The target was the cold shock protein CspA from Pseudomonadota, with this sequence: METGTVKFFNAQKGFGFITPDAGGKDLFVHISQVRGGAPLQDNQRVQYQSQQGKKGPEAANVSPV

The starting binder was an antibody Fv (each chain numbered sequentially, with H: for heavy, L: for light and no prefix for target residues): VH: QVQLVQSGAEVKKPGASVKVSCKGSGYDSDYSFLHWVRQAPGQRLEWIGEIMLYLLIPKYNQKFKGRVTLTVDISASTAYMELSSLRSEDTAVYYCARGLAPDPRSMAMEIWGQGTLVTVSS VL: DVVMTQSPLSLPVTPGEPASISCRSSQSLLDSNGYNELNWYLQKPGQSPQLLIYGASNRASGVPDRFSGSGSGTDFTLKISRVEAEDVGVYYCMQDLQYPETFGQGTKVEIK

Computed backbone of the complex, before any changes:
Amino acid sequence: METGTVKFFNAQKGFGFITPDAGGKDLFVHISQVRGGAPLQDNQRVQYQSQQGKKGPEAANVSPV
Amino acid sequence: QVQLVQSGAEVKKPGASVKVSCKGSGYDSDYSFLHWVRQAPGQRLEWIGEIMLYLLIPKYNQKFKGRVTLTVDISASTAYMELSSLRSEDTAVYYCARGLAPDPRSMAMEIWGQGTLVTVSS
Amino acid sequence: DVVMTQSPLSLPVTPGEPASISCRSSQSLLDSNGYNELNWYLQKPGQSPQLLIYGASNRASGVPDRFSGSGSGTDFTLKISRVEAEDVGVYYCMQDLQYPETFGQGTKVEIK
């Protein structure tokens, strides 16, 4: 599991981006990948699995740290 | 410069369907939303629905009760709005609109098509 | 649905004078992070709408600095510090916090 910080999350549209602690490109996150289904908050600390999606790097199995 | 080019005006009878196209660019590389908005004569703008270009997940204004279908042909960079069971009150100019997501928090409709007049008359 | 109420609905102005348009929502437009999901559009005669302001106060690219937005929660204002002839048209506020997204009635700005 990797860790990072939510850069922003738009609760109504169900998506946002995570800034990885390890650096590199920000990761796209869709609410369907958030455990519990609740919207993330800006600056929230999270753990996740990084993966390559169709349009770039994205986060899977996202949960609060 | 990004542009959205819509199909031409249509005249339909009640009960028919219409499919309006919206050709743009970069649909395969964008996290933004493509919106459809209409404006009946002398009326305010009315949101019909949107489709998230990344996941192709549509959201619809419930007012249309399943009469509207939004789709995207990614390879052709063309979005479609189909409205079925047309009524005279569906006469309007139909717009497509899209965000230029350099700021993903901004879901605002920054780029608009030229509009497509759909006239429904018996 | 979130109801968006604009005032005035008609605003005749003399060029060079300021203009102010009010928009009120039936519910707070603050999202869970404290951002206002309120946008302003201008529809010039015979044209498609164009974005002026997003997030209550942020000017869209290419929008002159004579346009400014303010407000939070349920009460928002668009100001034009000095109206020019090219500013005529119908101004709409629009909320993007809750589905369905909804627009105000519009405010028609015209030169007197």

All structures and effects on binding described here were computed predictions rather than measurements.

Step 1 made the mutation H:M52F in CDR-H2, which was predicted to strengthen binding. The methionine had rested against Phe15, Phe28 and His30 on the target's strands, and the phenylalanine kept only Phe15 and Phe28. Nearby, H:Tyr54 gained packing and a backbone hydrogen bond with Lys54, while H:Leu53 lost its bond to Lys55. A rigid ring probably suited this aromatic surface better than a flexible thioether. The variant became the incumbent.

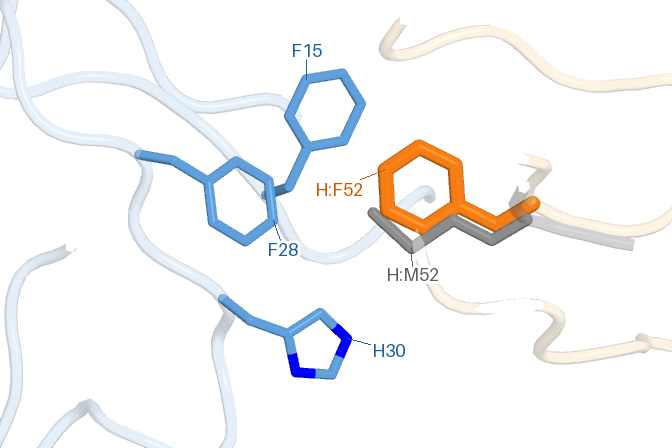
H:M52F is shown with the old side chain in gray, the new one in orange, and target Phe15, Phe28 and His30 in blue. Here and below, any dashes link polar atoms that lie close in one sampled model; some don't hold up in repeat predictions, and the text doesn't count them.

Step 2 paired H:R105T in CDR-H3 with L:Y99S in CDR-L3, and predicted binding weakened sharply. In the incumbent, H:Arg105 made a salt bridge with Asp42 and a backbone hydrogen bond with Asn10, while L:Tyr99 lay against Gln12. The variant could not be placed reliably on the target, so its contacts were unknown. Shortening both side chains may have removed too much contact surface.

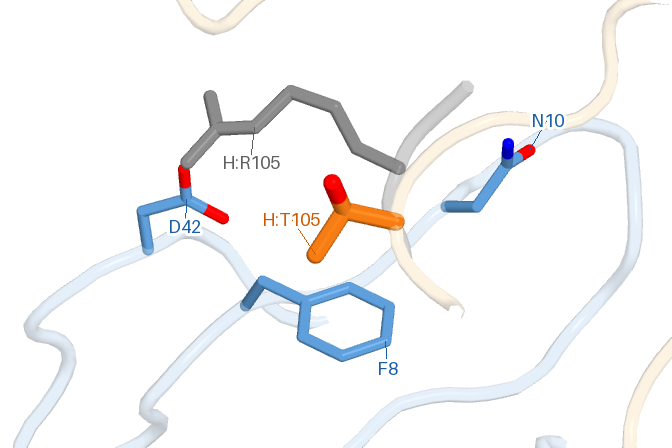
H:R105T is overlaid on the earlier design's pose beside target Phe8, Asn10 and Asp42.

In step 3, L:N33Y in CDR-L1 was predicted to weaken binding greatly. The asparagine had fitted against Asp42, in a target loop, and hydrogen bonded to both its side chain and its backbone. No dependable arrangement emerged for the tyrosine variant. A long, bulky phenol presumably could not reproduce the close bonding geometry of a small amide.

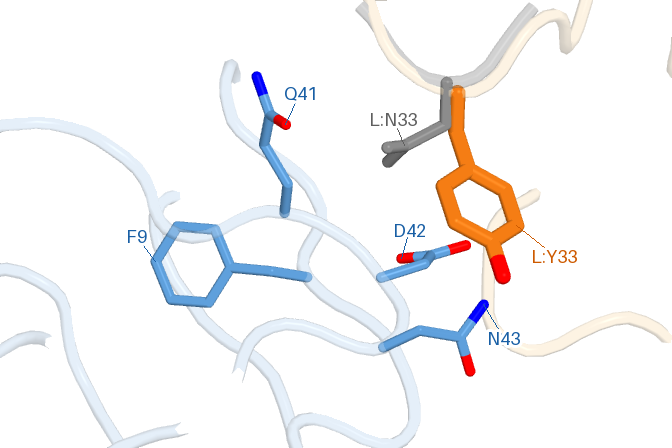
L:N33Y is superimposed on the earlier pose near target Phe9, Gln41, Asp42 and Asn43.

Step 4 introduced L:L97D and L:Y99H, both in CDR-L3, and the pair was predicted to weaken binding. L:Asp97 only grazed Gln12, as the leucine had, while L:His99 still packed and hydrogen bonded there. H:Lys59 gained a bond to the Gln12 backbone, but others disappeared, including that from L:Asn33 to the Asp42 backbone. Those indirect losses may have outweighed the gain.

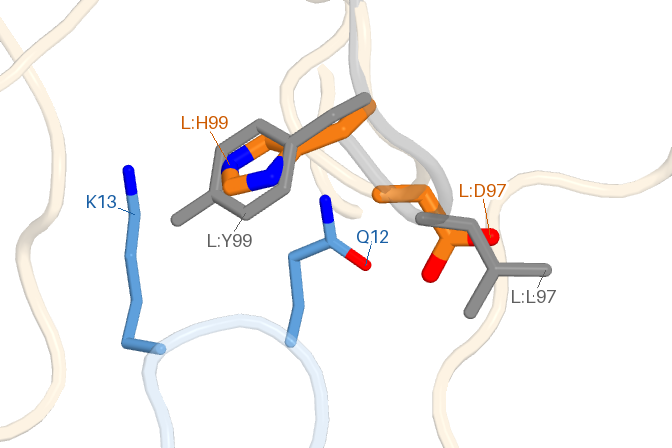
L:Y99H and L:L97D appear with target Gln12 and Lys13.

Step 5 combined H:G99T in CDR-H3 with L:E37R in CDR-L1. Together they were predicted to strengthen binding, and both were carried forward. Neither H:Gly99 nor H:Thr99 made steady contact with the target, and L:Arg37 merely brushed Asn10, like the glutamate before it. Elsewhere, H:Asp30 gained a salt bridge with Lys55 and L:Glu101 a hydrogen bond to Gln12, while L:Asp96 lost its salt bridge with Lys13. The mutated residues' own contacts did not explain the improvement, which may have come through loop shape or local charge.

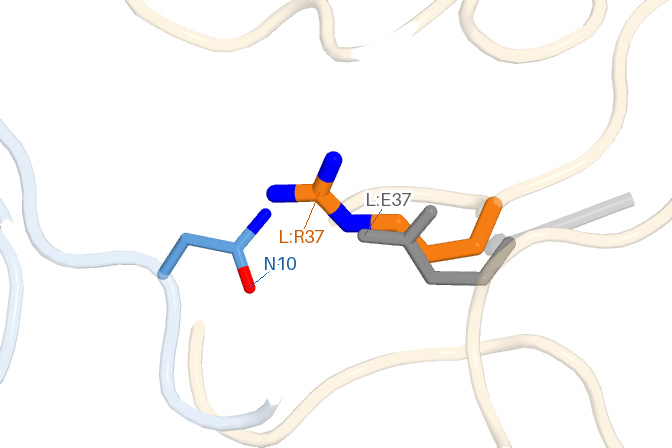
L:E37R is shown beside target Asn10.

With H:R105S in step 6, predicted binding stayed about the same, and the incumbent was retained. The serine gave up the arginine's salt bridge with Asp42 and found no lasting partner. That bridge therefore seemed to contribute little, as often happens when an ion pair must compete with water.

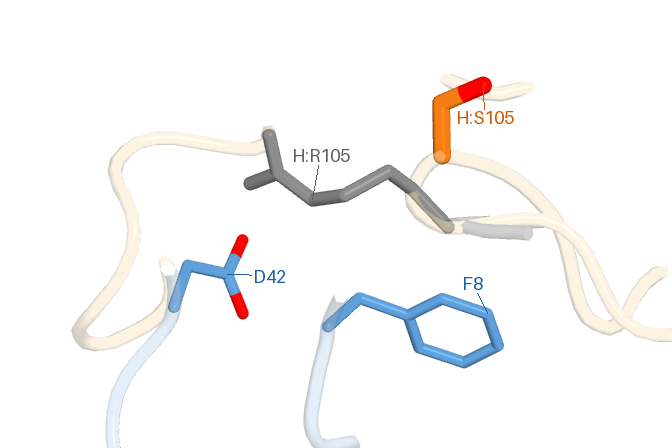
H:R105S is drawn with target Phe8 and Asp42.

Step 7 brought L:D96N and L:Y99F into CDR-L3, a combination predicted to strengthen binding. Both old residues had made backbone hydrogen bonds with Gln12. Afterward, L:Asn96 scarcely reached it and L:Phe99 kept only the packing, while the salt bridge from H:Asp30 to Lys55 also vanished. These losses did not account for the result, although removing a charge and a hydroxyl might have lowered the cost of shedding water on binding. Both mutations joined the incumbent.

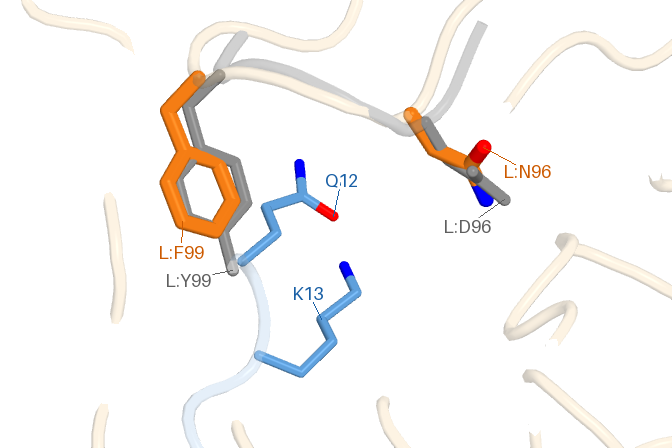
L:Y99F and L:D96N are shown next to target Gln12 and Lys13.

Step 8 tested H:P104R in CDR-H3 alongside L:R37Y, and predicted binding weakened. The proline had sat against Phe8, which the arginine hardly met, and L:Tyr37 remained as marginal to Asn10 as its predecessor. H:Arg105 picked up bonds to Asn10 and Asp42 without rescuing the design. A compact proline ring plausibly matched the aromatic Phe8 better than a long, charged chain, though its role was not isolated.

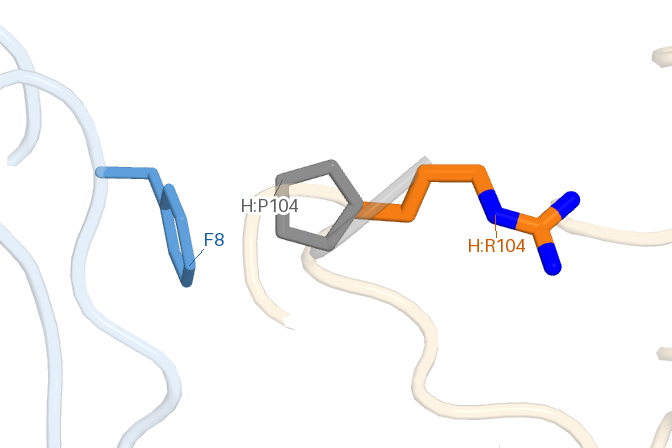
H:P104R appears beside target Phe8.

The mutations of step 9, H:P104F and L:F99T, were predicted to weaken binding. H:Phe104 extended the proline's contact with Phe8 to Phe15 and Phe17, while L:Thr99 exchanged packing against Gln12 for a hydrogen bond. Wider aromatic contact was thus not enough. The cost may have lain in losing the proline's restraint on its loop, the ring of L:Phe99, or both.

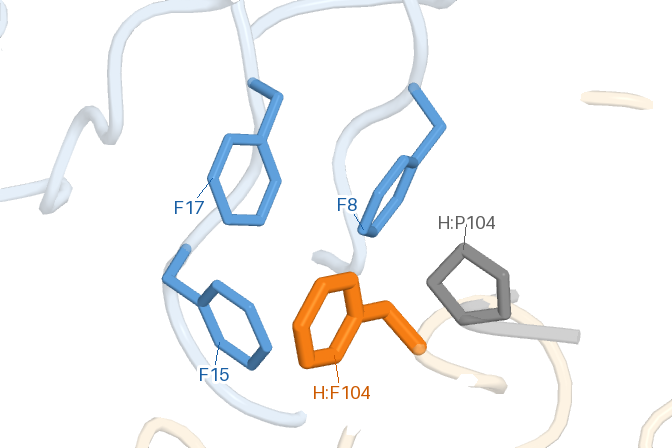
H:P104F is shown with target Phe8, Phe15 and Phe17.

For step 10, H:R105H was joined by L:E101W in CDR-L3, and binding was predicted to weaken severely. In the incumbent, H:Arg105 leaned on Phe8, while L:Glu101 hydrogen bonded to Gln12 and formed a salt bridge with Lys13. The variant gave no trustworthy binding geometry. Since serine had been tolerated in place of H:Arg105, exchanging the lysine's acidic partner for a bulky indole was the likelier cause, but the histidine could not be excluded.

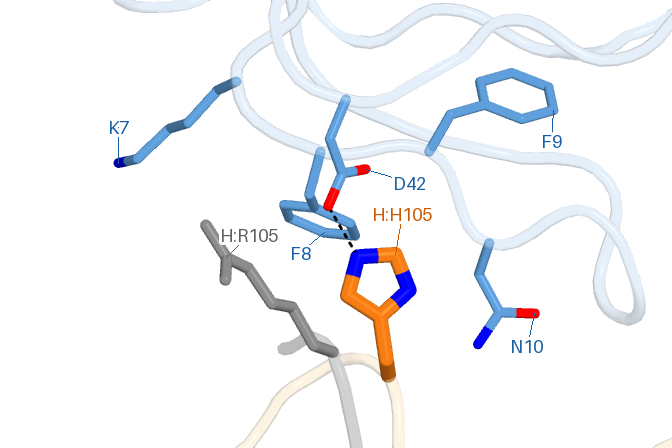
H:R105H is drawn among target Lys7, Phe8, Phe9, Asn10 and Asp42.

Step 11 made L:N96I and L:F99L, which together were predicted to weaken binding. L:Ile96 formed a backbone hydrogen bond with Gln12, which the asparagine had only skimmed, and L:Leu99 packed there as the phenylalanine had. Further hydrogen bonds appeared elsewhere, so the contacts left the decline unexplained. Branched aliphatic groups may have fitted this polar loop less well than an amide and a flat ring.

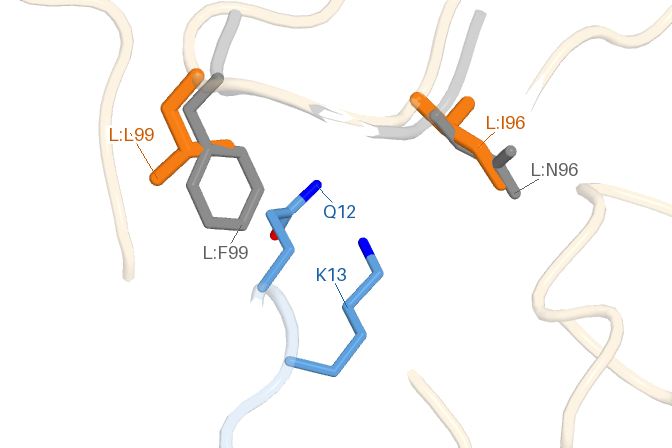
L:F99L and L:N96I appear alongside target Gln12 and Lys13.

In step 12, H:K59L in CDR-H2 and L:R37T produced a large predicted weakening of binding. Neither H:Lys59 nor its replacement held a steady contact, and L:Thr37 lost the arginine's faint touch on Asn10. Farther away, H:Tyr54 stopped packing against Glu58, and the hydrogen bonds from L:Ser32 to Gln41 and L:Glu101 to Gln12 broke, although new backbone bonds to Gln12 formed. This suggested that peripheral residues helped position those that did the binding.

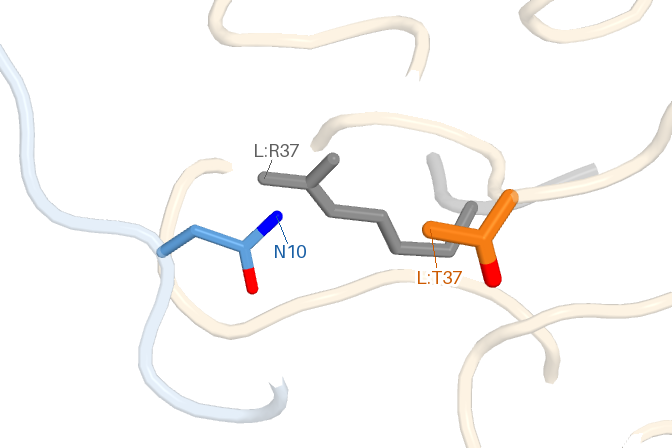
L:R37T is shown near target Asn10.

Step 13 coupled H:F52L with L:N96H and was predicted to weaken binding substantially. Where the phenylalanine had packed against Phe15 and Phe28, H:Leu52 only just reached Phe28, and H:Tyr54 lost its packing with Lys54. L:His96 added a backbone hydrogen bond with Gln12. Read with step 1, this pointed to the value of the H:Phe52 ring, though the histidine may have shared responsibility.

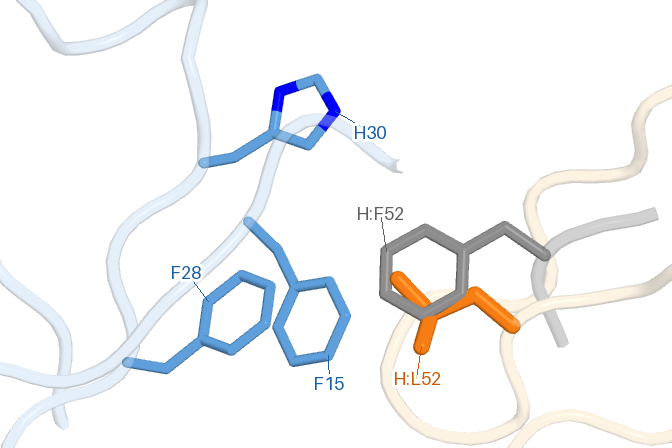
H:F52L is drawn with target Phe15, Phe28 and His30.

Step 14 tried H:P104R again, now with L:E101Y, and predicted binding weakened greatly. The arginine once more surrendered most of the proline's contact with Phe8. L:Tyr101 hydrogen bonded to Gln12 and Lys13 but could not keep the glutamate's salt bridge, and H:Glu50 lost its packing against Lys13. As in step 10, a neutral aromatic residue seemed a poor substitute for the acid, though neither step changed it alone.

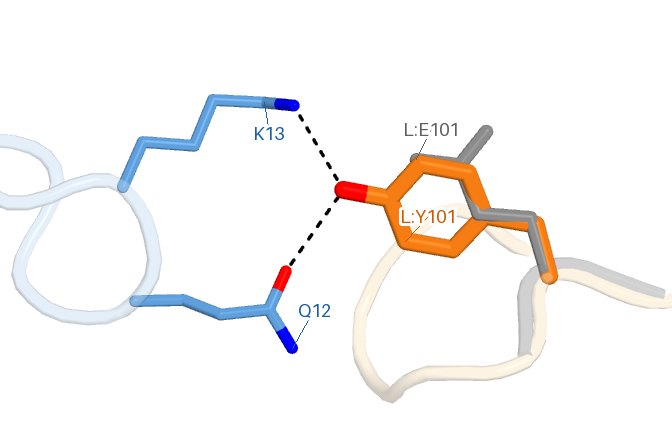
L:E101Y is shown with target Gln12 and Lys13, with the old binder overlaid on the new pose.

Step 15 placed H:Y31R in CDR-H1 and L:N33L in CDR-L1, a pairing predicted to weaken binding drastically. H:Tyr31 had nestled against Phe17, Phe28 and Lys55, and L:Asn33 had bonded to Asp42. The new complex was too uncertain to assign contacts. Leucine's side chain cannot hydrogen bond, and arginine would replace a ring with a positive charge near Lys55, so either mutation could have done harm.

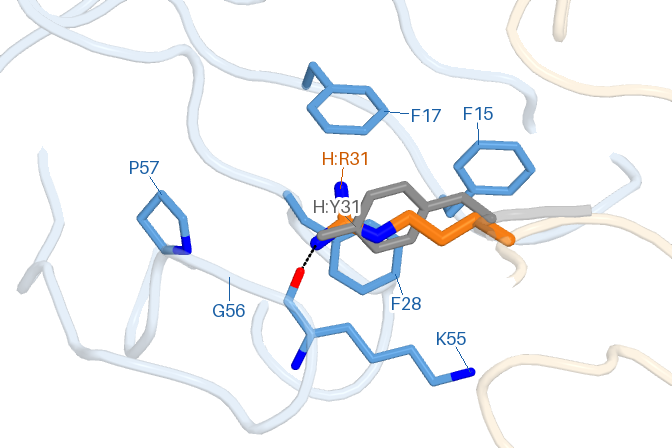
H:Y31R appears with nearby target residues, including Phe15, Phe17, Phe28 and Lys55.

In step 16, the CDR-L1 mutations L:S32N and L:R37Y were predicted to weaken binding. The serine's hydrogen bond to Gln41 gave way to a glancing contact, and L:Tyr37, like the arginine, stayed at the fringe of Asn10. Neighboring L:Asn33 lost its bond to the Asp42 backbone. Either replacement may have nudged this loop out of alignment with its partners.

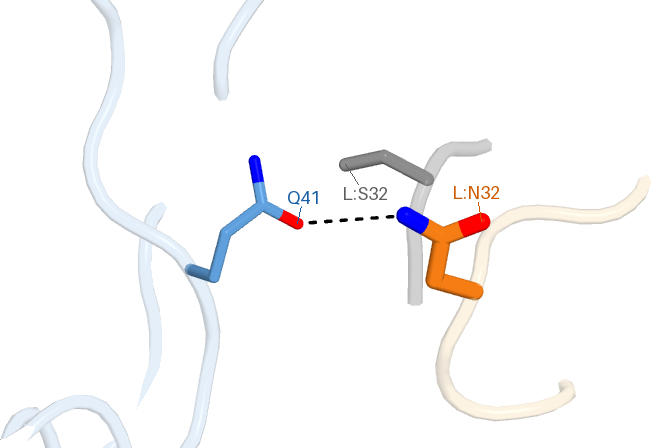
L:S32N is shown beside target Gln41.

The best design overall was the incumbent established in step 7, carrying H:M52F, H:G99T, L:E37R, L:D96N and L:Y99F. It was predicted to bind far more strongly than the starting antibody, with moderate confidence in the modelled interface. Its sequence was: VH: QVQLVQSGAEVKKPGASVKVSCKGSGYDSDYSFLHWVRQAPGQRLEWIGEIFLYLLIPKYNQKFKGRVTLTVDISASTAYMELSSLRSEDTAVYYCARTLAPDPRSMAMEIWGQGTLVTVSS VL: DVVMTQSPLSLPVTPGEPASISCRSSQSLLDSNGYNRLNWYLQKPGQSPQLLIYGASNRASGVPDRFSGSGSGTDFTLKISRVEAEDVGVYYCMQNLQFPETFGQGTKVEIK

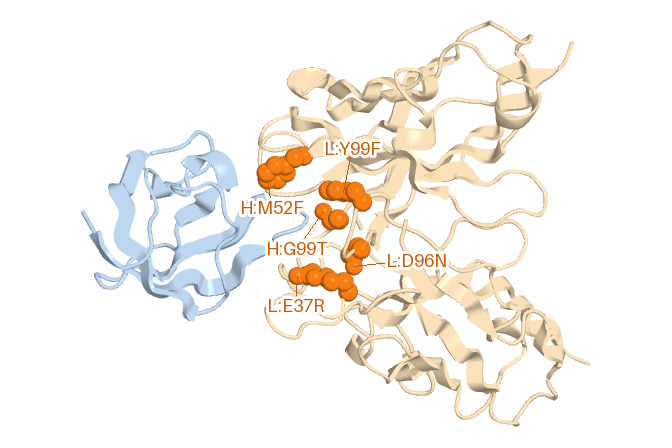
The whole final complex is shown with the target in pale blue, the binder in pale orange, and side chains that differ from the start as orange spheres.

Taken together, the predictions favored rings and nonpolar side chains over the target's aromatic strands. H:Phe52 against Phe15 and Phe28 had the clearest support, since it improved the design alone. H:Tyr31 and H:Tyr54 spanned from this surface to the Lys55 loop, H:Pro104 covered Phe8, and the untested H:Phe33, H:Met107 and H:Leu55 packed around Phe15 and His30.

At the target's polar loops, the predictions favored closely matched partners: the acids H:Glu50 and L:Glu101 for Lys13, and the small hydrogen bonding residues L:Ser32 and L:Asn33 for Gln41 and Asp42. Beside Gln12 they preferred L:Phe99 with a neutral L:Asn96, and at the periphery H:Thr99 with L:Arg37, each supported only as a pair.

They argued against bulky or nonpolar replacements for L:Asn33 and, on the evidence of paired mutations, against aromatic replacements for L:Glu101, arginine in place of H:Tyr31 or H:Pro104, and leucine in place of H:Phe52 or L:Phe99. The salt bridge from H:Arg105 to Asp42 appeared dispensable, and extra hydrogen bonds or wider contact did not by themselves promise stronger predicted binding.